Walking through a designed minibinder and its target, one variant at a time

The target, a large polyvalent protein associated domain-containing protein from Alistipes, possibly just one domain of it: MSYSVSPELYRETAVRLADALDGGGYFSGSVRFAFGGMECRLTASVIVCRRRESLPEGDVDAVADLVPVWWEFHTADGEGEVANDFSFSEMKAYL
The starting binder, a 64-residue minibinder: QKNSRRKITEEEFKELLELLKEIAKEKGLTIDIDDNVFAQLYSVFKNMSYDDFKEIVEEYRKKQ

Here is the predicted structure of the unmutated complex.
Amino acid sequence: MSYSVSPELYRETAVRLADALDGGGYFSGSVRFAFGGMECRLTASVIVCRRRESLPEGDVDAVADLVPVWWEFHTADGEGEVANDFSFSEMKAYL
Amino acid sequence: QKNSRRKITEEEFKELLELLKEIAKEKGLTIDIDDNVFAQLYSVFKNMSYDDFKEIVEEYRKKQ
């Protein structure tokens, strides 16, 4: 029995991971949240690739890519962990 | 045939990370990891096989 990850869940996960990144080249940690009756957790170690971008307010080093070294995505309902079809590559499309 | 899951050494990790930085630079991107973060990375990656990280680097090289 498998929980199908929706585009909306991918977007939520991407937003939460992006918010957890600081300014460095490496992130290792977890983001946890509830979505549609599921308790969700992305645990990942990622290398962060950035591109210098010129904005009206000045140059910034914007996140341009994530290289996942290791990741797990867990979904659980009130009865326990439920398998899912999360793809890190799919989530990256929403960064 | 190479199918080993041997543990990556610190030196091997450094070399692969530097290669990944080089590949990113060719794509117009930067990876900024200082010495303190490097030590944390290695401590996390000790249980990762050399071949697994090498595959990550090689896949990144091949993709746009």

The site lies mostly on target strands. Tyr26, Ile47, Cys49, Val67, Val69, Trp70 and Trp71 offer greasy and aromatic surface, while Arg50, Arg51, Asp65 and Glu72 bring charge. A loop at Gly24 and Gly25 lies at one edge.

The starting binder had three helices joined by loops. In its modelled complex, Leu20 on helix 1 packed on Ile47. The loop after that helix placed Leu29 against Cys49, Arg50, Arg51 and Ala64, Ile31 against Ile47 and Cys49, and Ile33 against Gly25. In the same loop, the backbones of Thr30 and Asp32 hydrogen-bonded to the backbones of Arg50 and Gly25. On helix 2, Val37 and Leu41 met Tyr26, and Phe45 met Val69. On helix 3, Ile56 packed on Val69, and Tyr60 packed on Val67 and hydrogen-bonded to Asp65.

Every structure and every effect described here was computed; none has been checked at the bench. Each variant was built on the incumbent, meaning the best design so far, and replaced it only if predicted to be better. It is worth guessing each result before reading on.

The first variant carried L20W. Leu20, on helix 1, packed on the target's Ile47. The complex formed by the target and the binder bearing L20W was likely much looser than with the incumbent, so the starting design stayed in place. The model could not settle on a reliable position for Trp20. Tryptophan is far bulkier than leucine, and probably did not fit in the space available.

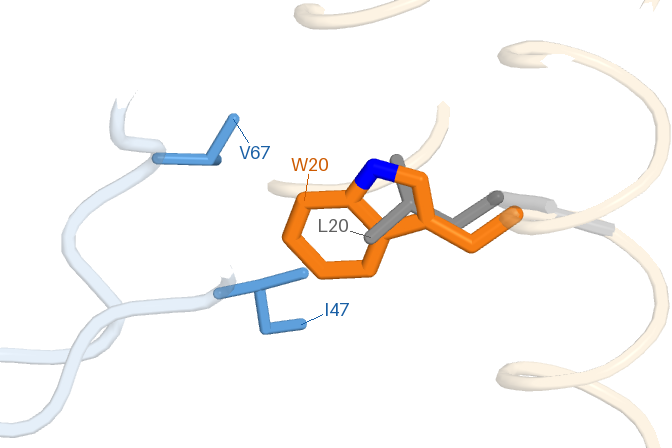
L20W beside the target's Ile47 and Val67, with the old side chain in gray, the new one in orange and the target's residues in blue. Here and below, any dashes link polar atoms that lie close in one sampled model; the description keeps to bonds found in a majority of the models.

The next variant was V44I. Val44, on helix 2, only grazed the target's Tyr26. Note re V44I: it was predicted to leave affinity for the target as it was, and the incumbent stayed. Ile44 did pack on Tyr26, but the small gain in greasy contact was apparently too little to matter.

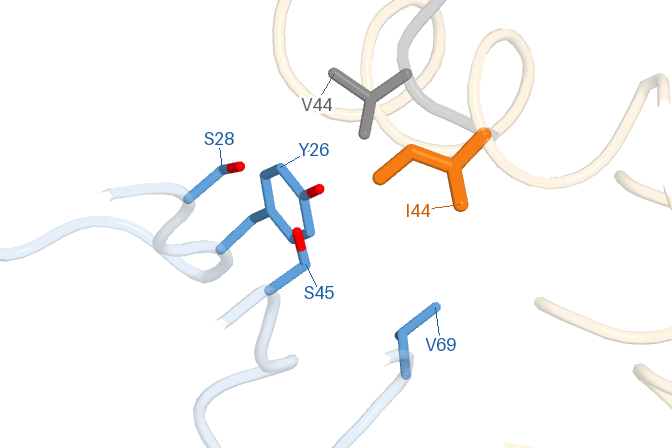
V44I near the target's Tyr26, Ser28, Ser45 and Val69.

Two swaps then came together, M48R and E59D. Met48, in the loop between helices 2 and 3, made slight contact with the target's Val69, and Glu59, on helix 3, had no steady contact. M48R with E59D, applied to this binder, yielded a predicted tighter binder of the target, and the pair became the new incumbent. Yet Arg48 only skimmed Val69 and Trp70, and Asp59 still touched nothing steadily. These contacts do not explain the gain, and the pair cannot show which swap supplied it.

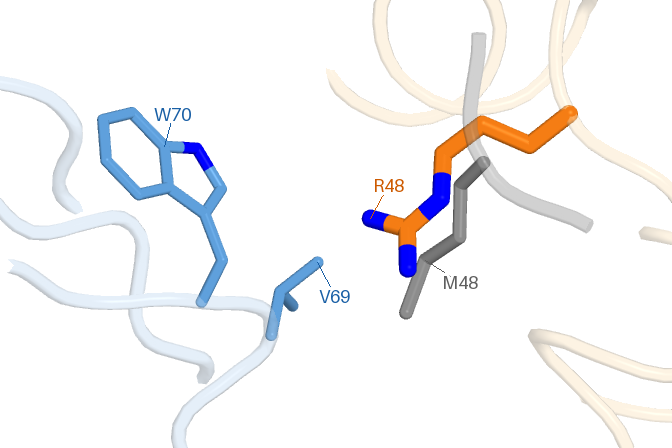
M48R near the target's Val69 and Trp70.

The next variant was V37E. Val37, at the start of helix 2, packed on the target's Tyr26. What V37E did, basically, was boost binding, as far as the model could tell, and it was carried forward. Glu37 kept Tyr26, added contacts with Gly24 and Gly25, and its side chain hydrogen-bonded to the backbone of Gly25. The binder's Ile33 also packed on Gly25 again. The likely reason is that glutamate can hydrogen-bond to exposed backbone, which valine's side chain cannot do.

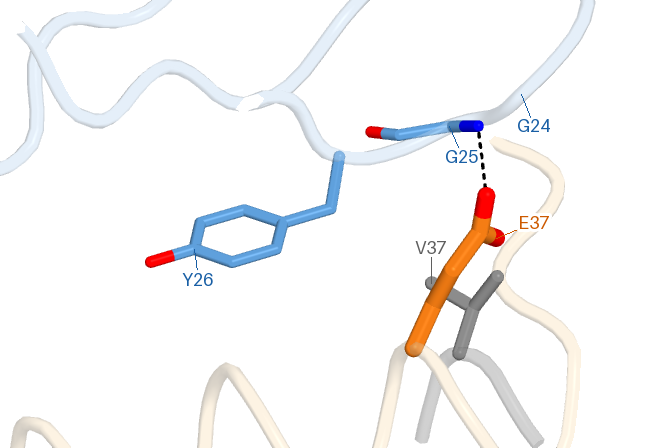
V37E near the target's Gly24, Gly25 and Tyr26.

The next variant paired L29E with L41I. Leu29, in the loop after helix 1, packed on the target's Cys49, Arg50, Arg51 and Ala64; Leu41, on helix 2, packed on Tyr26 and Ile47. With the binder carrying L29E and L41I, its affinity for the target was expected to hold steady, so the incumbent stayed. Glu29 formed a salt bridge with Arg51 and still touched Cys49 and Ala64, but it sat close to Asp65, which has the same charge. Ile41 kept both of its partners. Lys27's backbone gained a hydrogen bond to Arg51, while Tyr60 lost its hydrogen bond to Asp65. Attraction to the arginine may have been offset by repulsion from the aspartate.

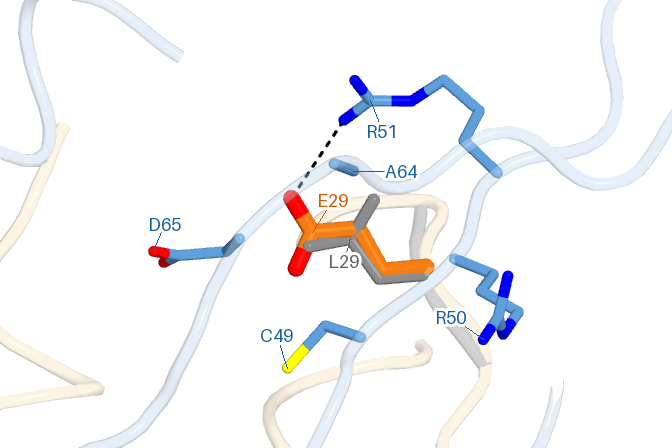
L29E near the target's Cys49, Arg50, Arg51, Ala64 and Asp65.

Next came Q40E. Gln40, on helix 2, packed on the target's Tyr26. Adding Q40E to the binder was predicted to make binding no different, and the incumbent was kept. Glu40 packed on Tyr26 just as before. The two side chains are nearly the same size, and the new charge found no oppositely charged partner.

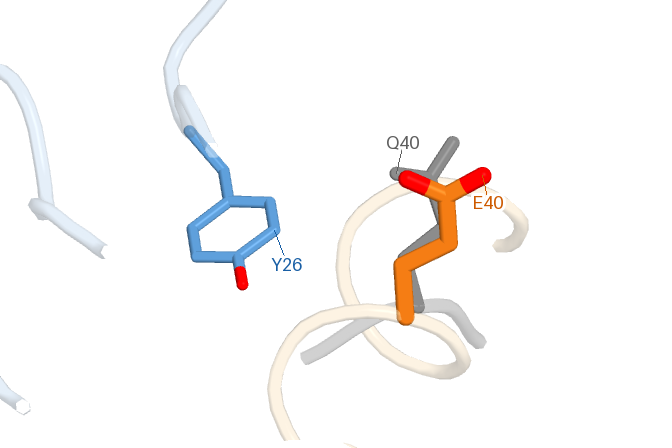
Q40E beside the target's Tyr26.

The next variant was Y60F, which removes a single hydroxyl. Tyr60, on helix 3, packed on the target's Cys49, Asp65 and Val67 and hydrogen-bonded to Asp65. The complex formed by the target and the binder bearing Y60F was likely tighter than with the incumbent, and the swap was carried forward. Phe60 held on to Cys49 and Val67 but lost both the hydrogen bond and the packing on Asp65, and Leu29 no longer packed on Arg50 or Ala64. A count of contacts would have suggested the opposite. Perhaps a purely greasy ring suits Cys49 and Val67 better than one carrying a polar group.

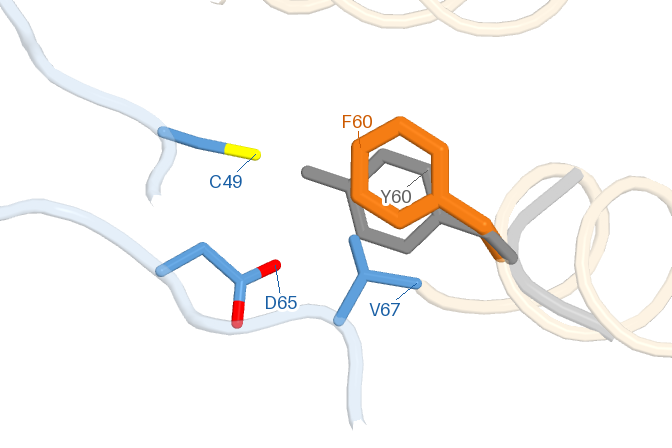
Y60F near the target's Cys49, Asp65 and Val67.

The next variant combined L29M and E55R. Leu29 now packed on the target's Cys49 and Arg51, and Glu55, on helix 3, had no steady contact. Note re L29M with E55R: the pair was predicted to leave affinity for the target unchanged, and the incumbent stayed. Met29 packed on Cys49, Ala64 and Asp65, Gly28's backbone gained a hydrogen bond to Arg51, and Arg55 reached nothing steadily. Methionine and leucine are both greasy and similar in size, which may be why little changed.

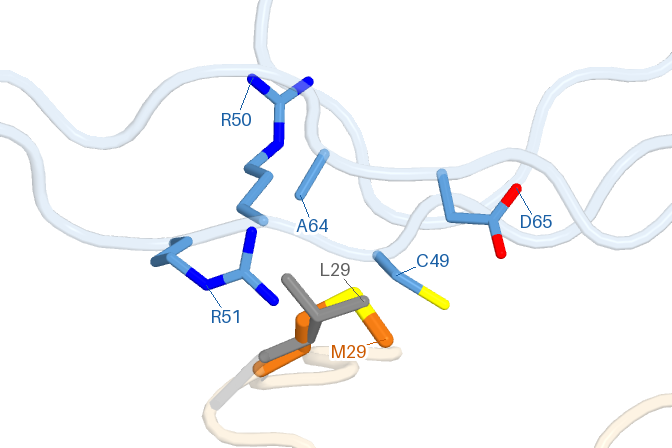
L29M, from the variant that also carried E55R, near the target's Cys49, Arg50, Arg51, Ala64 and Asp65.

L29M was then tried alone, again replacing a leucine that packed on Cys49 and Arg51. L29M, applied to this binder, yielded a binder predicted to be equivalent to the incumbent, which was retained. Met29 made the same contacts as in the pair, and the backbones of Lys27 and Gly28 both hydrogen-bonded to Arg51. Those extra bonds brought no visible benefit, and the contacts do not say why.

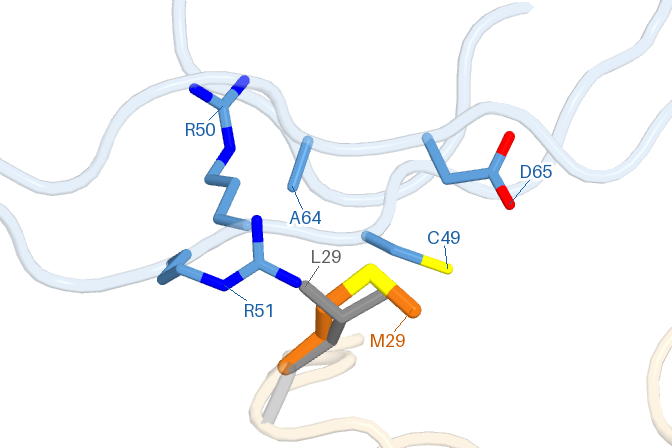
L29M as a single swap, near the target's Cys49, Arg50, Arg51, Ala64 and Asp65.

The next variant was K63R. Lys63, near the binder's C-terminal end, lay close to the target's Lys92, a like charge. What K63R did, basically, was leave binding as it was, by the model's estimate, and the incumbent stayed. Arg63 formed a salt bridge with Asp65 but remained near Lys92, so attraction and repulsion may have roughly cancelled.

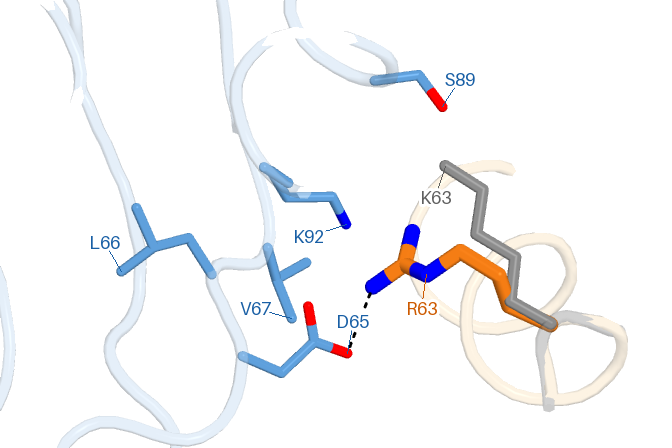
K63R near the target's Asp65, Leu66, Val67, Ser89 and Lys92.

L29M returned in the next variant, this time with L19T. Leu19, on helix 1, had no steady contact with the target, and Leu29 packed on Cys49 and Arg51. With the binder carrying both swaps, its affinity for the target was predicted to hold steady, and the incumbent remained. Thr19 also made no steady contact, while Met29 again met Cys49, Ala64 and Asp65, and Lys27's backbone hydrogen-bonded to Arg51. The result fits a position 19 that plays little part in the interface.

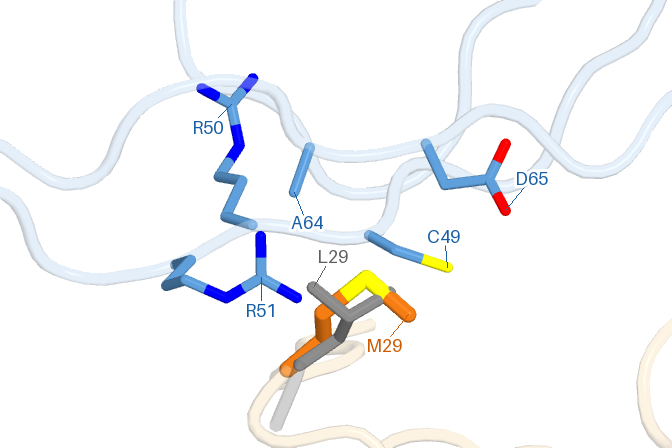
L29M, from the variant that also carried L19T, near the target's Cys49, Arg50, Arg51, Ala64 and Asp65.

Next was I31M. Ile31, in the loop after helix 1, packed on the target's Ile47 and Cys49. Adding I31M to the binder was predicted to make binding weaker, so the swap was dropped. Met31 kept both partners, but Leu20 lost its packing on Ile47. Methionine is longer and more flexible than isoleucine, and may have filled this spot less neatly.

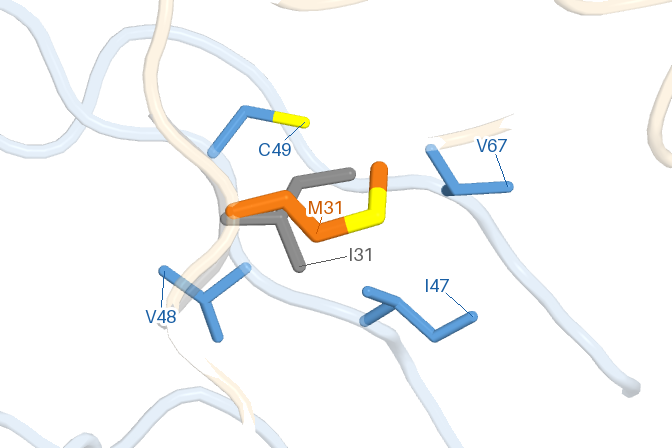
I31M near the target's Ile47, Val48, Cys49 and Val67.

The next variant joined I33K and E37N. Ile33 lightly touched the target's Gly25 and Ile47, while Glu37 packed on Gly25 and Tyr26 and hydrogen-bonded to the backbone of Gly25. The complex formed by the target and the binder bearing I33K and E37N was likely far looser than with the incumbent, which stayed. Lys33 had no steady contact, and Asn37 merely brushed Gly24, Gly25 and Tyr26, without the hydrogen bond. Losing a greasy side chain and a hydrogen bond could each have hurt; the pair does not separate them.

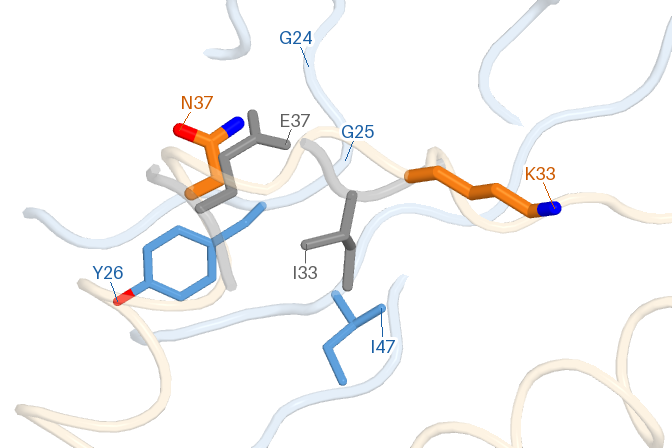
I33K and E37N near the target's Gly24, Gly25, Tyr26 and Ile47.

Three swaps came next: K27Q, D32H and I33E. All three old residues touched the target only lightly, Lys27 at Arg51, Asp32 at Gly25, and Ile33 at Gly25 and Ile47. Note re K27Q, D32H and I33E: together they were predicted to weaken affinity for the target severely, and the incumbent stayed. Gln27 still grazed Arg51, His32 packed on Arg50, and Glu33 kept only a faint touch on Gly25. Glu37 gained packing on Gly24. Putting a charge where Ile33 had been near Ile47 is a plausible cause, though the trio does not isolate it.

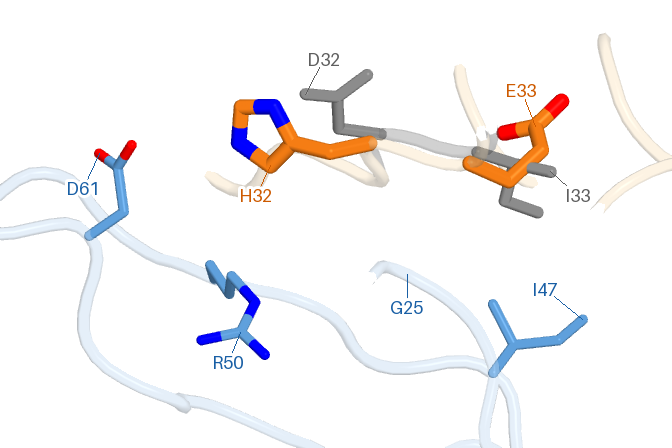
D32H and I33E near the target's Gly25, Ile47, Arg50 and Asp61.

The next variant was D35S. Asp35, on helix 2, had no steady contact with the target. D35S, applied to this binder, yielded a binder predicted to be equivalent to the incumbent, which was kept. Ser35 made no steady contact either, so a neutral result is unsurprising.

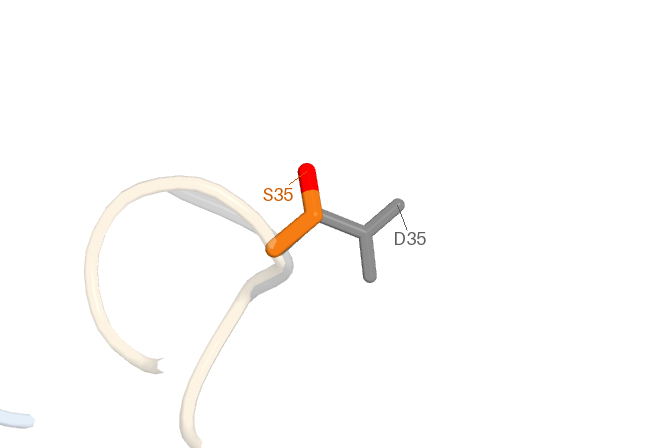
D35S, with no target residue close enough to be drawn.

D59S followed, at the helix 3 position changed earlier from glutamate. Asp59 had no steady contact with the target. What D59S did, basically, was leave binding as it was, according to the prediction, and the incumbent stayed. Ser59 also touched nothing steadily, which suggests that the side chain here matters little to the interface.

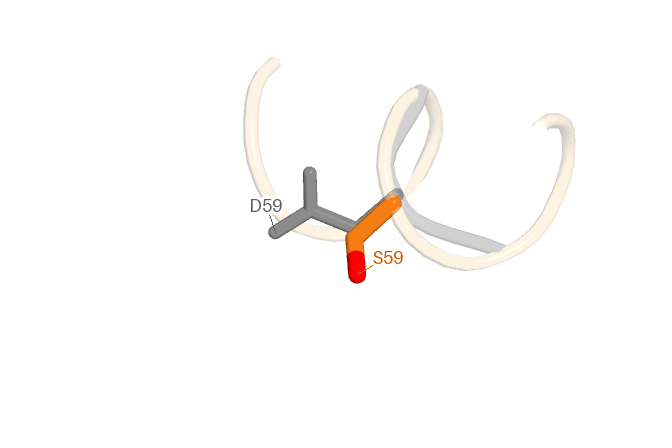
D59S, with no target residue close enough to be drawn.

The next variant enlarged two loop residues, with L29F and I31Y. Leu29 packed on the target's Cys49 and Arg51, and Ile31 on Ile47 and Cys49. With the binder carrying L29F and I31Y, its affinity for the target was predicted to fall sharply, and the incumbent held. Phe29 kept its partners and added Ala64, but Tyr31 kept only Ile47, and Glu37 lost its packing on Gly25. Tyrosine is larger and more polar than isoleucine, so it may have suited this greasy spot poorly, but the two swaps were not tested apart.

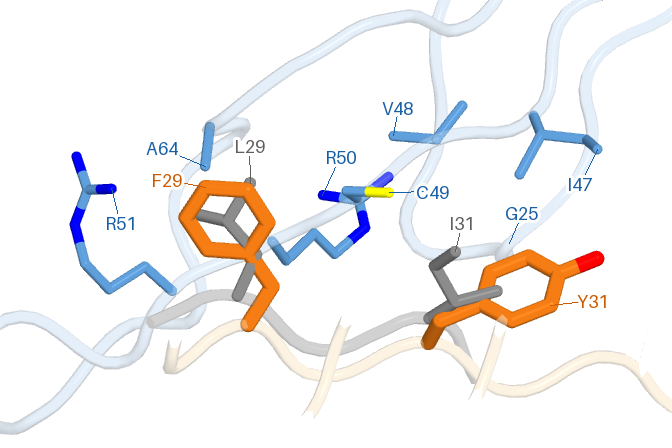
L29F and I31Y near the target's Gly25, Ile47, Val48, Cys49, Arg50, Arg51 and Ala64.

Another variant brought together F45T, I56Y and K63S. Phe45, on helix 2, and Ile56, on helix 3, both packed on the target's Val69, and Lys63 sat near the like-charged Lys92. Adding F45T, I56Y and K63S to the binder was predicted to make binding tighter, and the trio was carried forward. Thr45 packed on Val69 and Trp70. Tyr56 packed on Pro68, Val69 and Trp71 and hydrogen-bonded to Trp71, while Ser63 only grazed Asp65. Elsewhere, Phe13 gained Val69, Leu20 gained Val67 and Leu29 regained Arg50, whereas Glu37 lost Gly25 and Gln40 lost its packing on Tyr26. Tyrosine's aromatic ring and hydroxyl may suit the tryptophan-rich edge, but the credit belongs to the three swaps jointly.

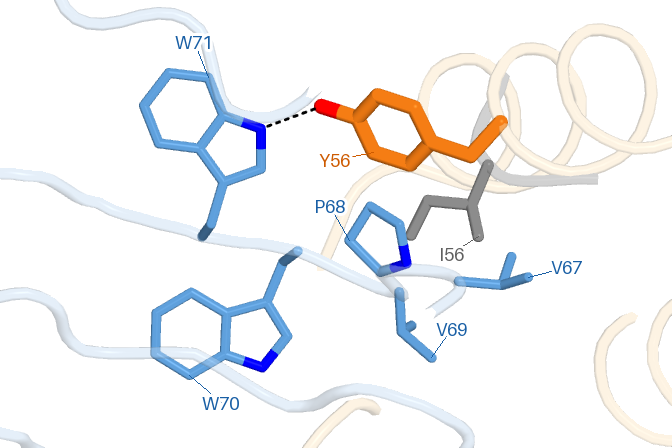
I56Y near the target's Val67, Pro68, Val69, Trp70 and Trp71, with the old binder laid onto the new pose.

That variant was the overall best. It differs from the start by V37E, F45T, M48R, I56Y, E59D, Y60F and K63S, and is predicted to bind far more tightly than the starting design.

The final binder: QKNSRRKITEEEFKELLELLKEIAKEKGLTIDIDDNEFAQLYSVTKNRSYDDFKEYVEDFRKSQ

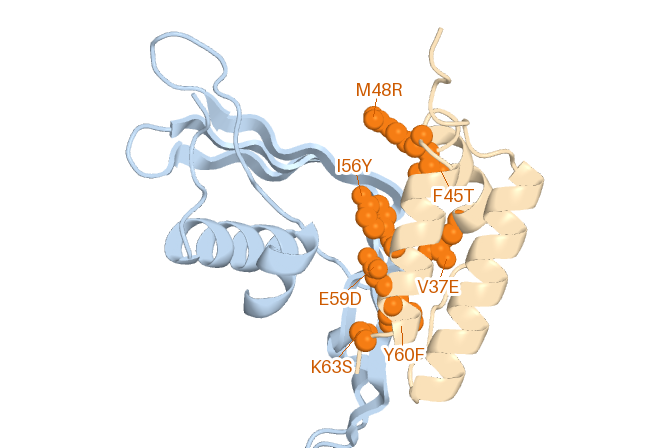
The whole final complex, with the target in pale blue, the binder in pale orange and the side chains that differ from the start shown as orange spheres.

What does this target want from a binder? The predictions favor a greasy core facing Ile47, Cys49, Val67 and Val69. Leucine suits position 20, where tryptophan was predicted to be very costly. Isoleucine suits position 31: methionine looked worse, and tyrosine was part of a pair that looked much worse. Isoleucine is also the safer choice at 33, since both variants that placed a charge there fell sharply, though always with other swaps. Position 29 is more tolerant, with leucine and methionine predicted to be equivalent. Phenylalanine is favored over tyrosine at 60.

Around that core, polar groups help where they find a partner. Glutamate is favored over valine at 37, beside Tyr26 and the glycine loop. In the final model Arg48 packs on Trp70 and forms a salt bridge with Glu72, although its own share of the gain is unproven. Tyr56, Thr45 and Ser63 are favored as a set near the tryptophans and Asp65. Positions 40 and 44 accepted close substitutes, and 35 and 59 accepted serine, all with little predicted effect. The main things to avoid are oversized side chains at 20, charge at 33, and the assumption that one more contact always means tighter binding.